The target is a pyridoxal phosphate-dependent enzyme from Bacillales, possibly one domain of it.

Target sequence: MERYITRGIANYLPAMLQQQLWKLVAQRENEQFKELEEIDYFHIFQFNMHNSQLYIKHKQERPEYVKIHKANYSKAININKVYIIREDDVDLSYYVMLLPEEY

Starting antibody Fv, numbered sequentially along each chain: VH: QVQLQQSGPRLVRPSQTLSLTCAISGDSINKLLSKNSWIRQSPSRGLEWLGRTFNKPRWHNDYAVSVKSRITVNPDTSRNQFTLQLNSVTPEDTALYYCARKTENPIDPDDEKEYWGQGTLVTVSS VL: QSALTQPASVSGSPGQSITISCTGTSSDIRDPYLISWYQQHPDKAPKVLLYEVSIRPSGVSSRFSGSKSGNTASLTISGLQAEDQADYHCSSYDSNNEWVFGGGTKLTVL

Computed backbone of the complex, before any changes:
């Protein structure tokens, strides 16, 4: 399935974090699939710095879900929130990583 | 400043439909991921969530199992409001009804906001 | 019967700290990170104090703090004031993804 990023993601989110977010999406959707749950294809990622460690909060709503991960990135970033969503067109489904203001 | 203003009848007869409206000011109901819920409160059951509607990116509805067969929660985007319809009411549906709205802060992820309406006491009685 | 168990009442004197507990089964608290706390004064709607265990929305006093251990969440109110006299509710999401509430705790400030 094709994966796209927006200009905002390309310009402002480090590639290592982009790769980590894609892995978290795949892991969560596979978990929901294995548990025979309806997959929530709207992923919310929030970034917080605590004690010089960057953390990633991964959230969904159906069902309500939150999980906190240590980021594979050690520098400060200027982004607080990222979405990854699946878009379904007539003959194509794909994922887009984007900033909230780009939606 | 976001506010929720409730309206609707305060007396409903058994077997009829309870209908309430929650008007939103200071924010758009169309905002992505903002959850619009109905909750009721009674002395015997306390606070009880009934259902919600929200945009993700289509409109979705989630309902409590206890009322799922009788409830509808709808957005009205042209009037910036959402409604509760609860069919076939009984005296056990007598309660103080609240609407509530959870919104995210796109700038500060640690400042999600939650707003509640003023409450509407609905009595179901013959 | 409430999904989440809270003490029916607690009391404290001005300036003291108090803690209110909230306990559920793993089916009533599907995700212990999704615990919220509400303050409700008589004849008023609930007001959120904390969400995700310990996060205070802007405008909520730092006297309110939250923690969890296992299936028990705690609300701590430090520096009690007369206006803290109210009902306090916890909430969570259950195994059906329903928003569920505790039975409430009446706080009396003596």

All structures and effects on binding described here are computed, not measured.

## Heavy His60 to Tyr

Heavy His60, in CDR-H2, lies against target Arg62 and hydrogen-bonds to it. Mutation to Tyr is expected to enhance affinity, and this mutant becomes the running best. Tyr keeps the packing without the hydrogen bond, while light Arg30 gains contact with target Pro63. The larger ring may offer the arginine a better surface to rest on.

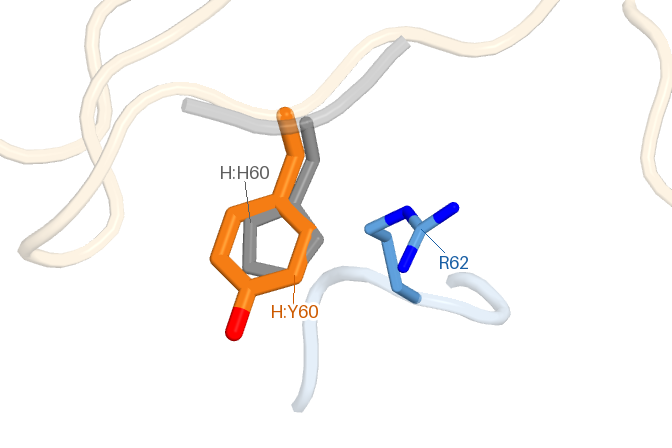
Heavy His60 to Tyr beside target Arg62, with the old side chain gray, the new one orange and the target blue. In every panel, a dashed line is a polar contact in that particular model; the discussion ignores those that don't recur across predictions.

## Heavy Asn61 to Asp

Heavy Asn61, in CDR-H2, hydrogen-bonds through its backbone to target Arg62. Asp is predicted to be tolerated, leaving the running best unchanged. The bond persists, as is reasonable for a contact that does not use the side chain.

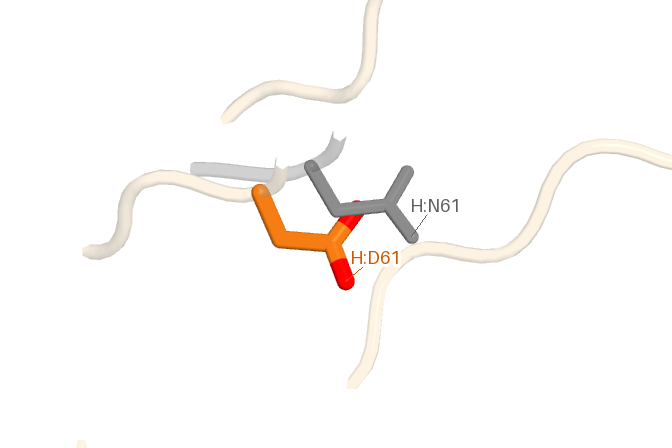
Heavy Asn61 to Asp, with no target residue near enough to draw.

## Light Asn97 to Gly

In the running best, light Asn97 of CDR-L3 only grazes target Pro63. Replacing it with Gly is predicted to destabilize the complex, so Asn stays. The marginal contact remains, and heavy Lys35 gains a salt bridge to target Glu64. These contacts do not explain the loss, though glycine may loosen the loop.

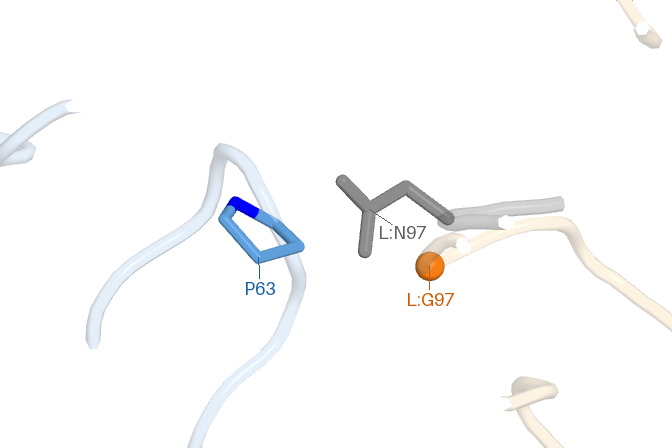
Light Asn97 to Gly near target Pro63.

## Heavy Phe54 to Leu

Heavy Phe54, in CDR-H2, rests against target Glu61 and Arg62. Mutation to Leu is predicted to be advantageous and is carried forward. Leu retains only the Arg62 contact, but heavy Lys56 now also meets that arginine, and heavy Lys35 pairs with target Glu64. The smaller side chain may let its neighbors settle closer to the target.

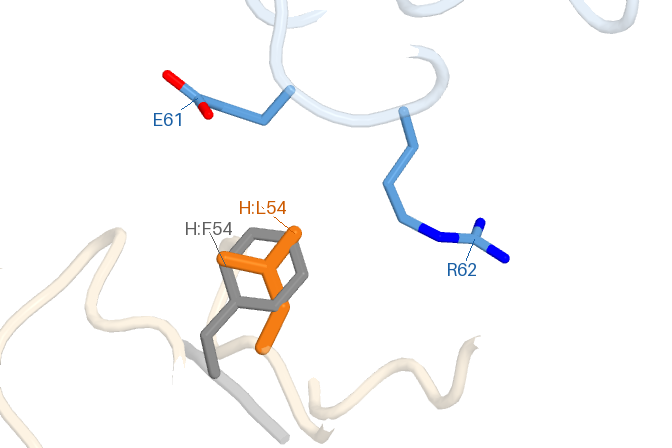
Heavy Phe54 to Leu with target Glu61 and Arg62.

## Light Arg30 to Leu

Light Arg30, in CDR-L1, forms a salt bridge with target Glu37, contacts target Pro63 and sits near the like charge of target Arg28. Leu is expected to reduce affinity sharply and is rejected. It finds no stable partner, and the light chain also loses Asp31 and Glu52 contacts with target Val66 and a Tyr93 contact with target Pro63. A new hydrogen bond from light Asn97 to the backbone of target Glu64 does not compensate. The long, polar arginine probably helps hold this side of the interface in place.

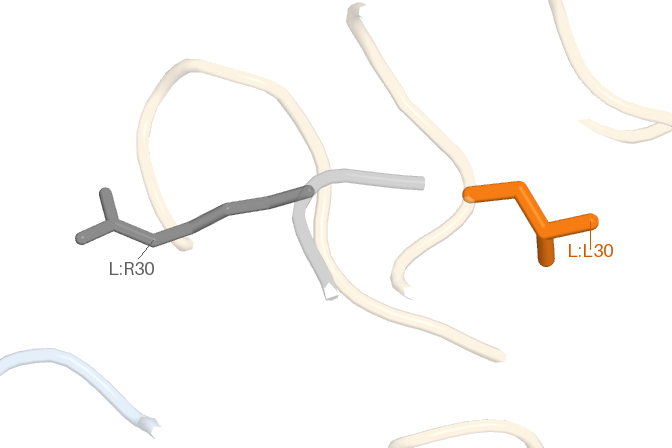
Light Arg30 to Leu, with the old binder overlaid on the new pose and no target residue within drawing range.

## Heavy Asp108 to Ile

Heavy Asp108, in CDR-H3, has no consistent contact with the target. Ile is predicted to stabilize the complex and joins the running best. It merely brushes target Lys81, but other contacts shift. Heavy Lys56 pairs with target Glu61, heavy Asp110 hydrogen-bonds to target Gln46, and light Arg30 leaves target Arg28 and bonds to the backbone of target Glu64. Heavy Lys35 and Glu112 lose salt bridges to target Glu61 and Lys59, respectively. The benefit is probably indirect, perhaps arising from the removal of one charge from a very acidic loop.

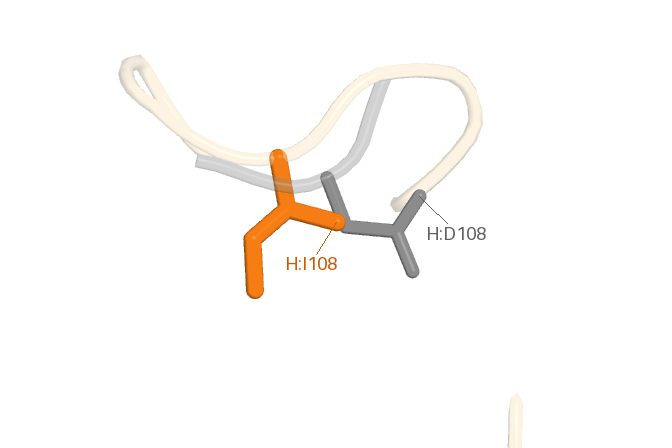
Heavy Asp108 to Ile, with no target residue close enough to show.

## Light Asp31 to Met

Light Asp31, in CDR-L1, makes glancing contact with target Val66. Mutation to Met is predicted to be damaging and is not kept. Met lies against target Tyr65, light Arg30 pairs with target Glu37, and heavy Lys35 replaces heavy Lys56 as the salt-bridge partner of target Glu61. Heavy Glu104 also approaches that glutamate, and their repulsion may outweigh the added packing.

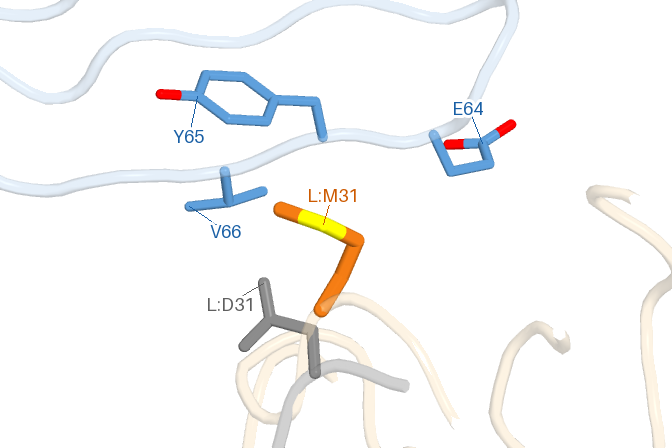
Light Asp31 to Met with target Glu64, Tyr65 and Val66.

## Heavy Arg52 to Asn

Heavy Arg52, in CDR-H2, pairs with target Glu64 and hydrogen-bonds to the backbone of target Glu61, but lies close to target Arg62. Asn is expected to leave affinity about the same and is not adopted. It makes no lasting target contact. Relief of repulsion between the arginines, together with a new salt bridge from heavy Lys102 to target Glu61, may offset the lost bonds.

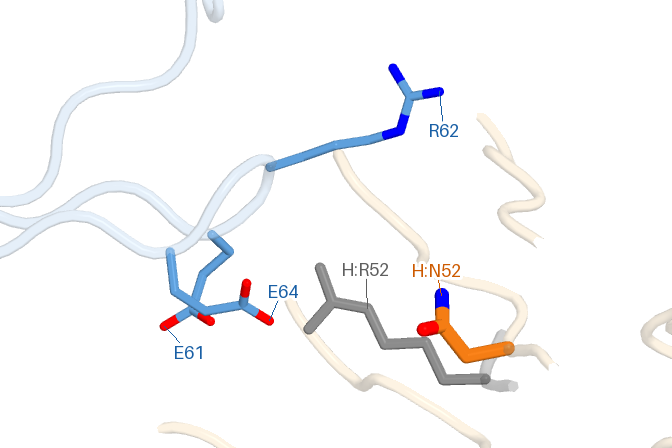
Heavy Arg52 to Asn with target Glu61, Arg62 and Glu64.

## Heavy Lys56 to Leu

Heavy Lys56, in CDR-H2, forms salt bridges with target Asp40 and Glu61 and leans on target Phe42. Leu is predicted to be tolerated without benefit, so Lys remains. Leu packs against target Phe42, Glu61 and Arg62, while heavy Lys35 takes over the bridge to that glutamate. Broader packing seems able to stand in for charge here.

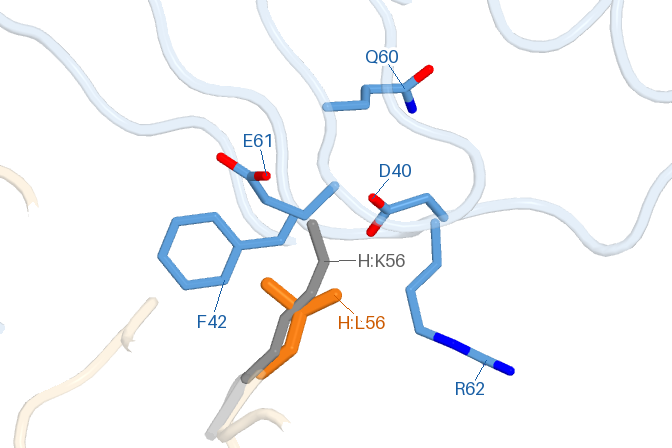
Heavy Lys56 to Leu among target Asp40, Phe42, Gln60, Glu61 and Arg62.

## Heavy Ile107 to Tyr

The backbone of heavy Ile107, in CDR-H3, hydrogen-bonds to target Asn80. Mutation to Tyr is predicted to be neutral, and the running best stands. Tyr preserves the bond and reaches target Glu101, a contact that apparently adds little.

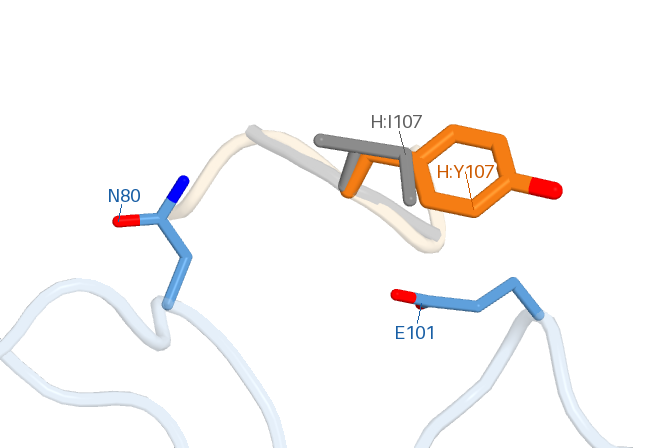
Heavy Ile107 to Tyr with target Asn80 and Glu101.

## Heavy Asn105 to Ser

Heavy Asn105, also in CDR-H3, makes a backbone hydrogen bond to target Lys81. Ser has little expected effect on affinity and is not retained. The bond survives, which likely explains the tolerance, although heavy Glu104 moves near the like charge of target Glu61.

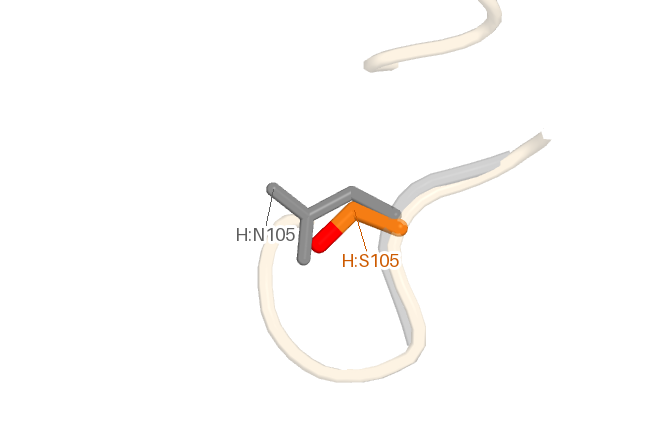
Heavy Asn105 to Ser, with no target residue near enough to draw.

## Heavy Leu32 to Val

Heavy Leu32, in CDR-H1, sits against target Phe42 and Tyr103. Val is predicted to be tolerated but does not displace the running best. It touches both rings, suggesting that a shorter aliphatic side chain suffices.

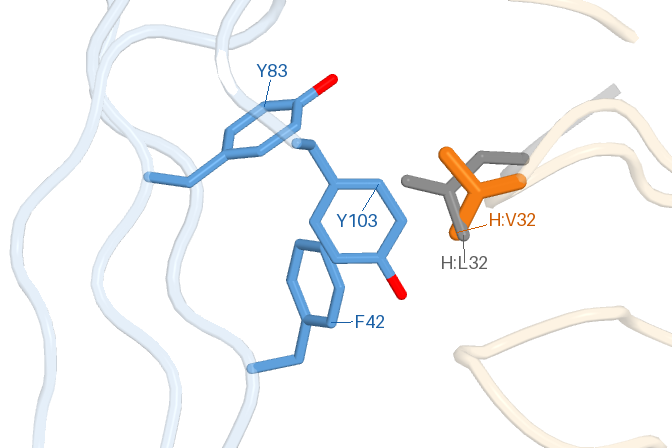
Heavy Leu32 to Val with target Phe42, Tyr83 and Tyr103.

## Heavy Pro109 to Val

Heavy Pro109, in CDR-H3, contacts target Gln46 and Asn80. Val is predicted to neither stabilize nor destabilize the complex, so Pro is kept. Val holds both contacts and adds target Lys81, implying that the proline ring is not essential.

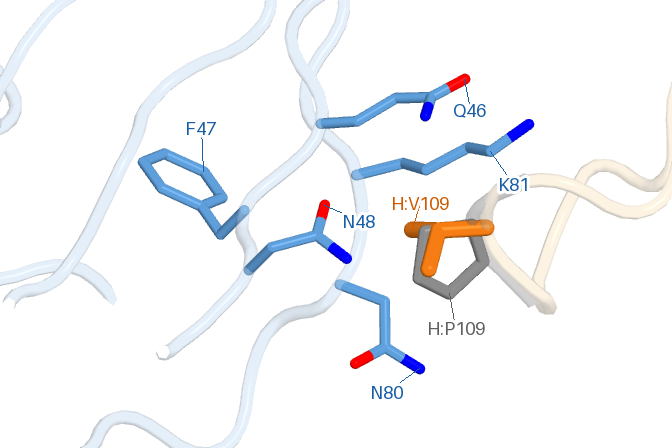
Heavy Pro109 to Val with target Gln46, Phe47, Asn48, Asn80 and Lys81.

## Heavy Leu33 to Val

Heavy Leu33, in CDR-H1, covers target Phe42, Ile44 and Tyr83. The Val mutant has about the same expected affinity and is set aside. Val exchanges target Tyr83 for target Glu61, which heavy Leu54 now also touches. Keeping the other two hydrophobic contacts may be enough.

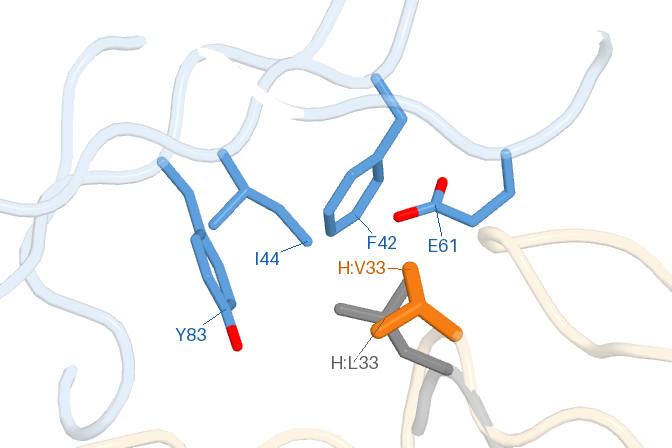
Heavy Leu33 to Val with target Phe42, Ile44, Glu61 and Tyr83.

## Heavy Asn61 to Asp in a new background

With heavy Leu54 and Ile108 now present, heavy Asn61 only skims target Arg62. Asp is again predicted to be tolerated and is not carried forward. Its backbone bonds to that arginine, while light Arg30 and Asn97 lose their bonds to the backbone of target Glu64. The gains and losses may cancel.

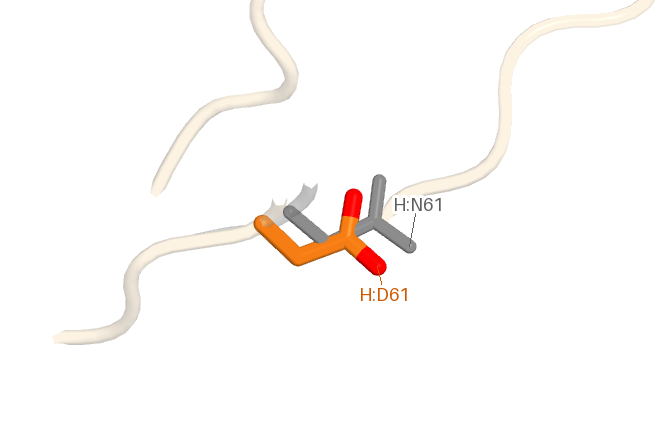
Heavy Asn61 to Asp, with no target residue within drawing range.

## Heavy Ile107 to Leu

Heavy Ile107 still engages target Asn80 through its backbone. Mutation to Leu is expected to leave affinity essentially unchanged, and Ile stays. As with Tyr, the bond persists, suggesting that the main chain matters most here.

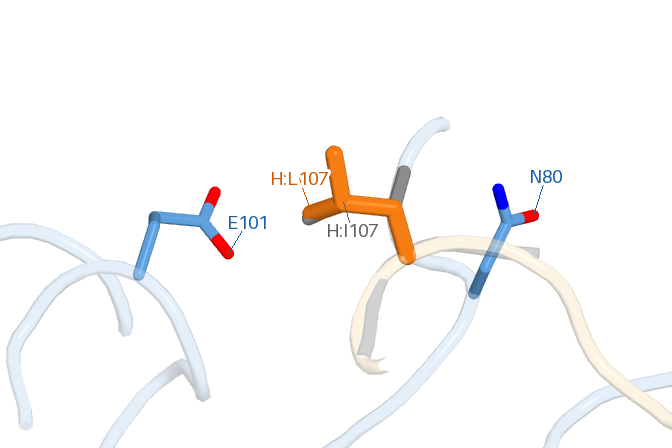
Heavy Ile107 to Leu with target Asn80 and Glu101.

## Heavy Pro106 to Ser

Heavy Pro106, in CDR-H3, lies just within reach of target Lys81, Tyr83 and Pro100. Ser is predicted to be neutral and is not adopted. It keeps faint contact with target Lys81 and Pro100 while polar contacts reshuffle elsewhere. Neither side chain appears to contribute much directly.

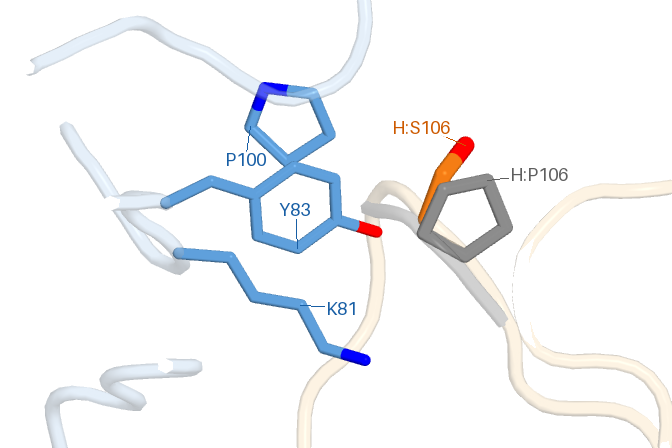
Heavy Pro106 to Ser with target Lys81, Tyr83 and Pro100.

## The overall best design

The best design combines heavy Phe54 to Leu, His60 to Tyr and Asp108 to Ile. Together these mutations are expected to enhance affinity greatly over the starting antibody.

Final sequence: VH: QVQLQQSGPRLVRPSQTLSLTCAISGDSINKLLSKNSWIRQSPSRGLEWLGRTLNKPRWYNDYAVSVKSRITVNPDTSRNQFTLQLNSVTPEDTALYYCARKTENPIIPDDEKEYWGQGTLVTVSS VL: QSALTQPASVSGSPGQSITISCTGTSSDIRDPYLISWYQQHPDKAPKVLLYEVSIRPSGVSSRFSGSKSGNTASLTISGLQAEDQADYHCSSYDSNNEWVFGGGTKLTVL

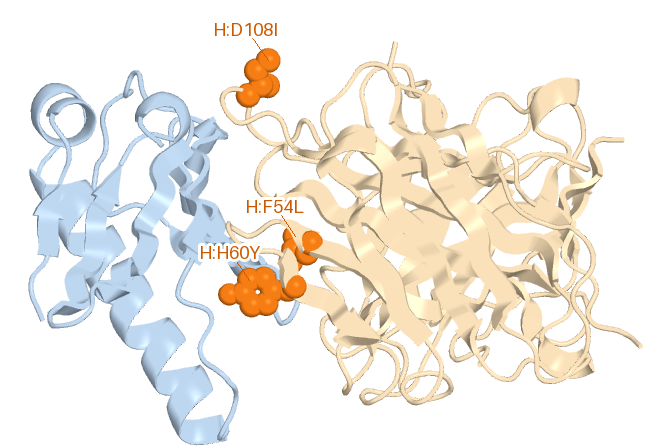
The final complex, with the target pale blue, the binder pale orange and the side chains that differ from the start as orange spheres.

## What the predictions favor

The predictions favor aliphatic side chains at heavy 32 and 33, over the target patch of Phe42, Ile44, Tyr83 and Tyr103, with Leu or Val serving at either position. Against target Arg62, they prefer Leu to Phe at heavy 54 and Tyr to His at heavy 60. In CDR-H3, heavy 105 and 107 bond to target Lys81 and Asn80 through the backbone and accept the substitutions tried, while heavy 108 fares better as Ile than as Asp.

Charges are largely complementary in the modelled complex. Heavy Asp62, Glu104 and Asp110 and light Glu52 meet the target's basic Lys57, Lys59, Arg62 and Lys81. Heavy Lys35, Arg52 and Lys56 face target Asp40, Glu61 and Glu64, although heavy 52 or 56 can individually give up its charge at little predicted cost.

On the light chain, Leu34 and Tyr93 pack around target Glu64, and the predictions favor keeping the polar Arg30, Asp31 and Asn97. The changes to avoid are light Asp31 to Met, light Asn97 to Gly and, above all, light Arg30 to Leu.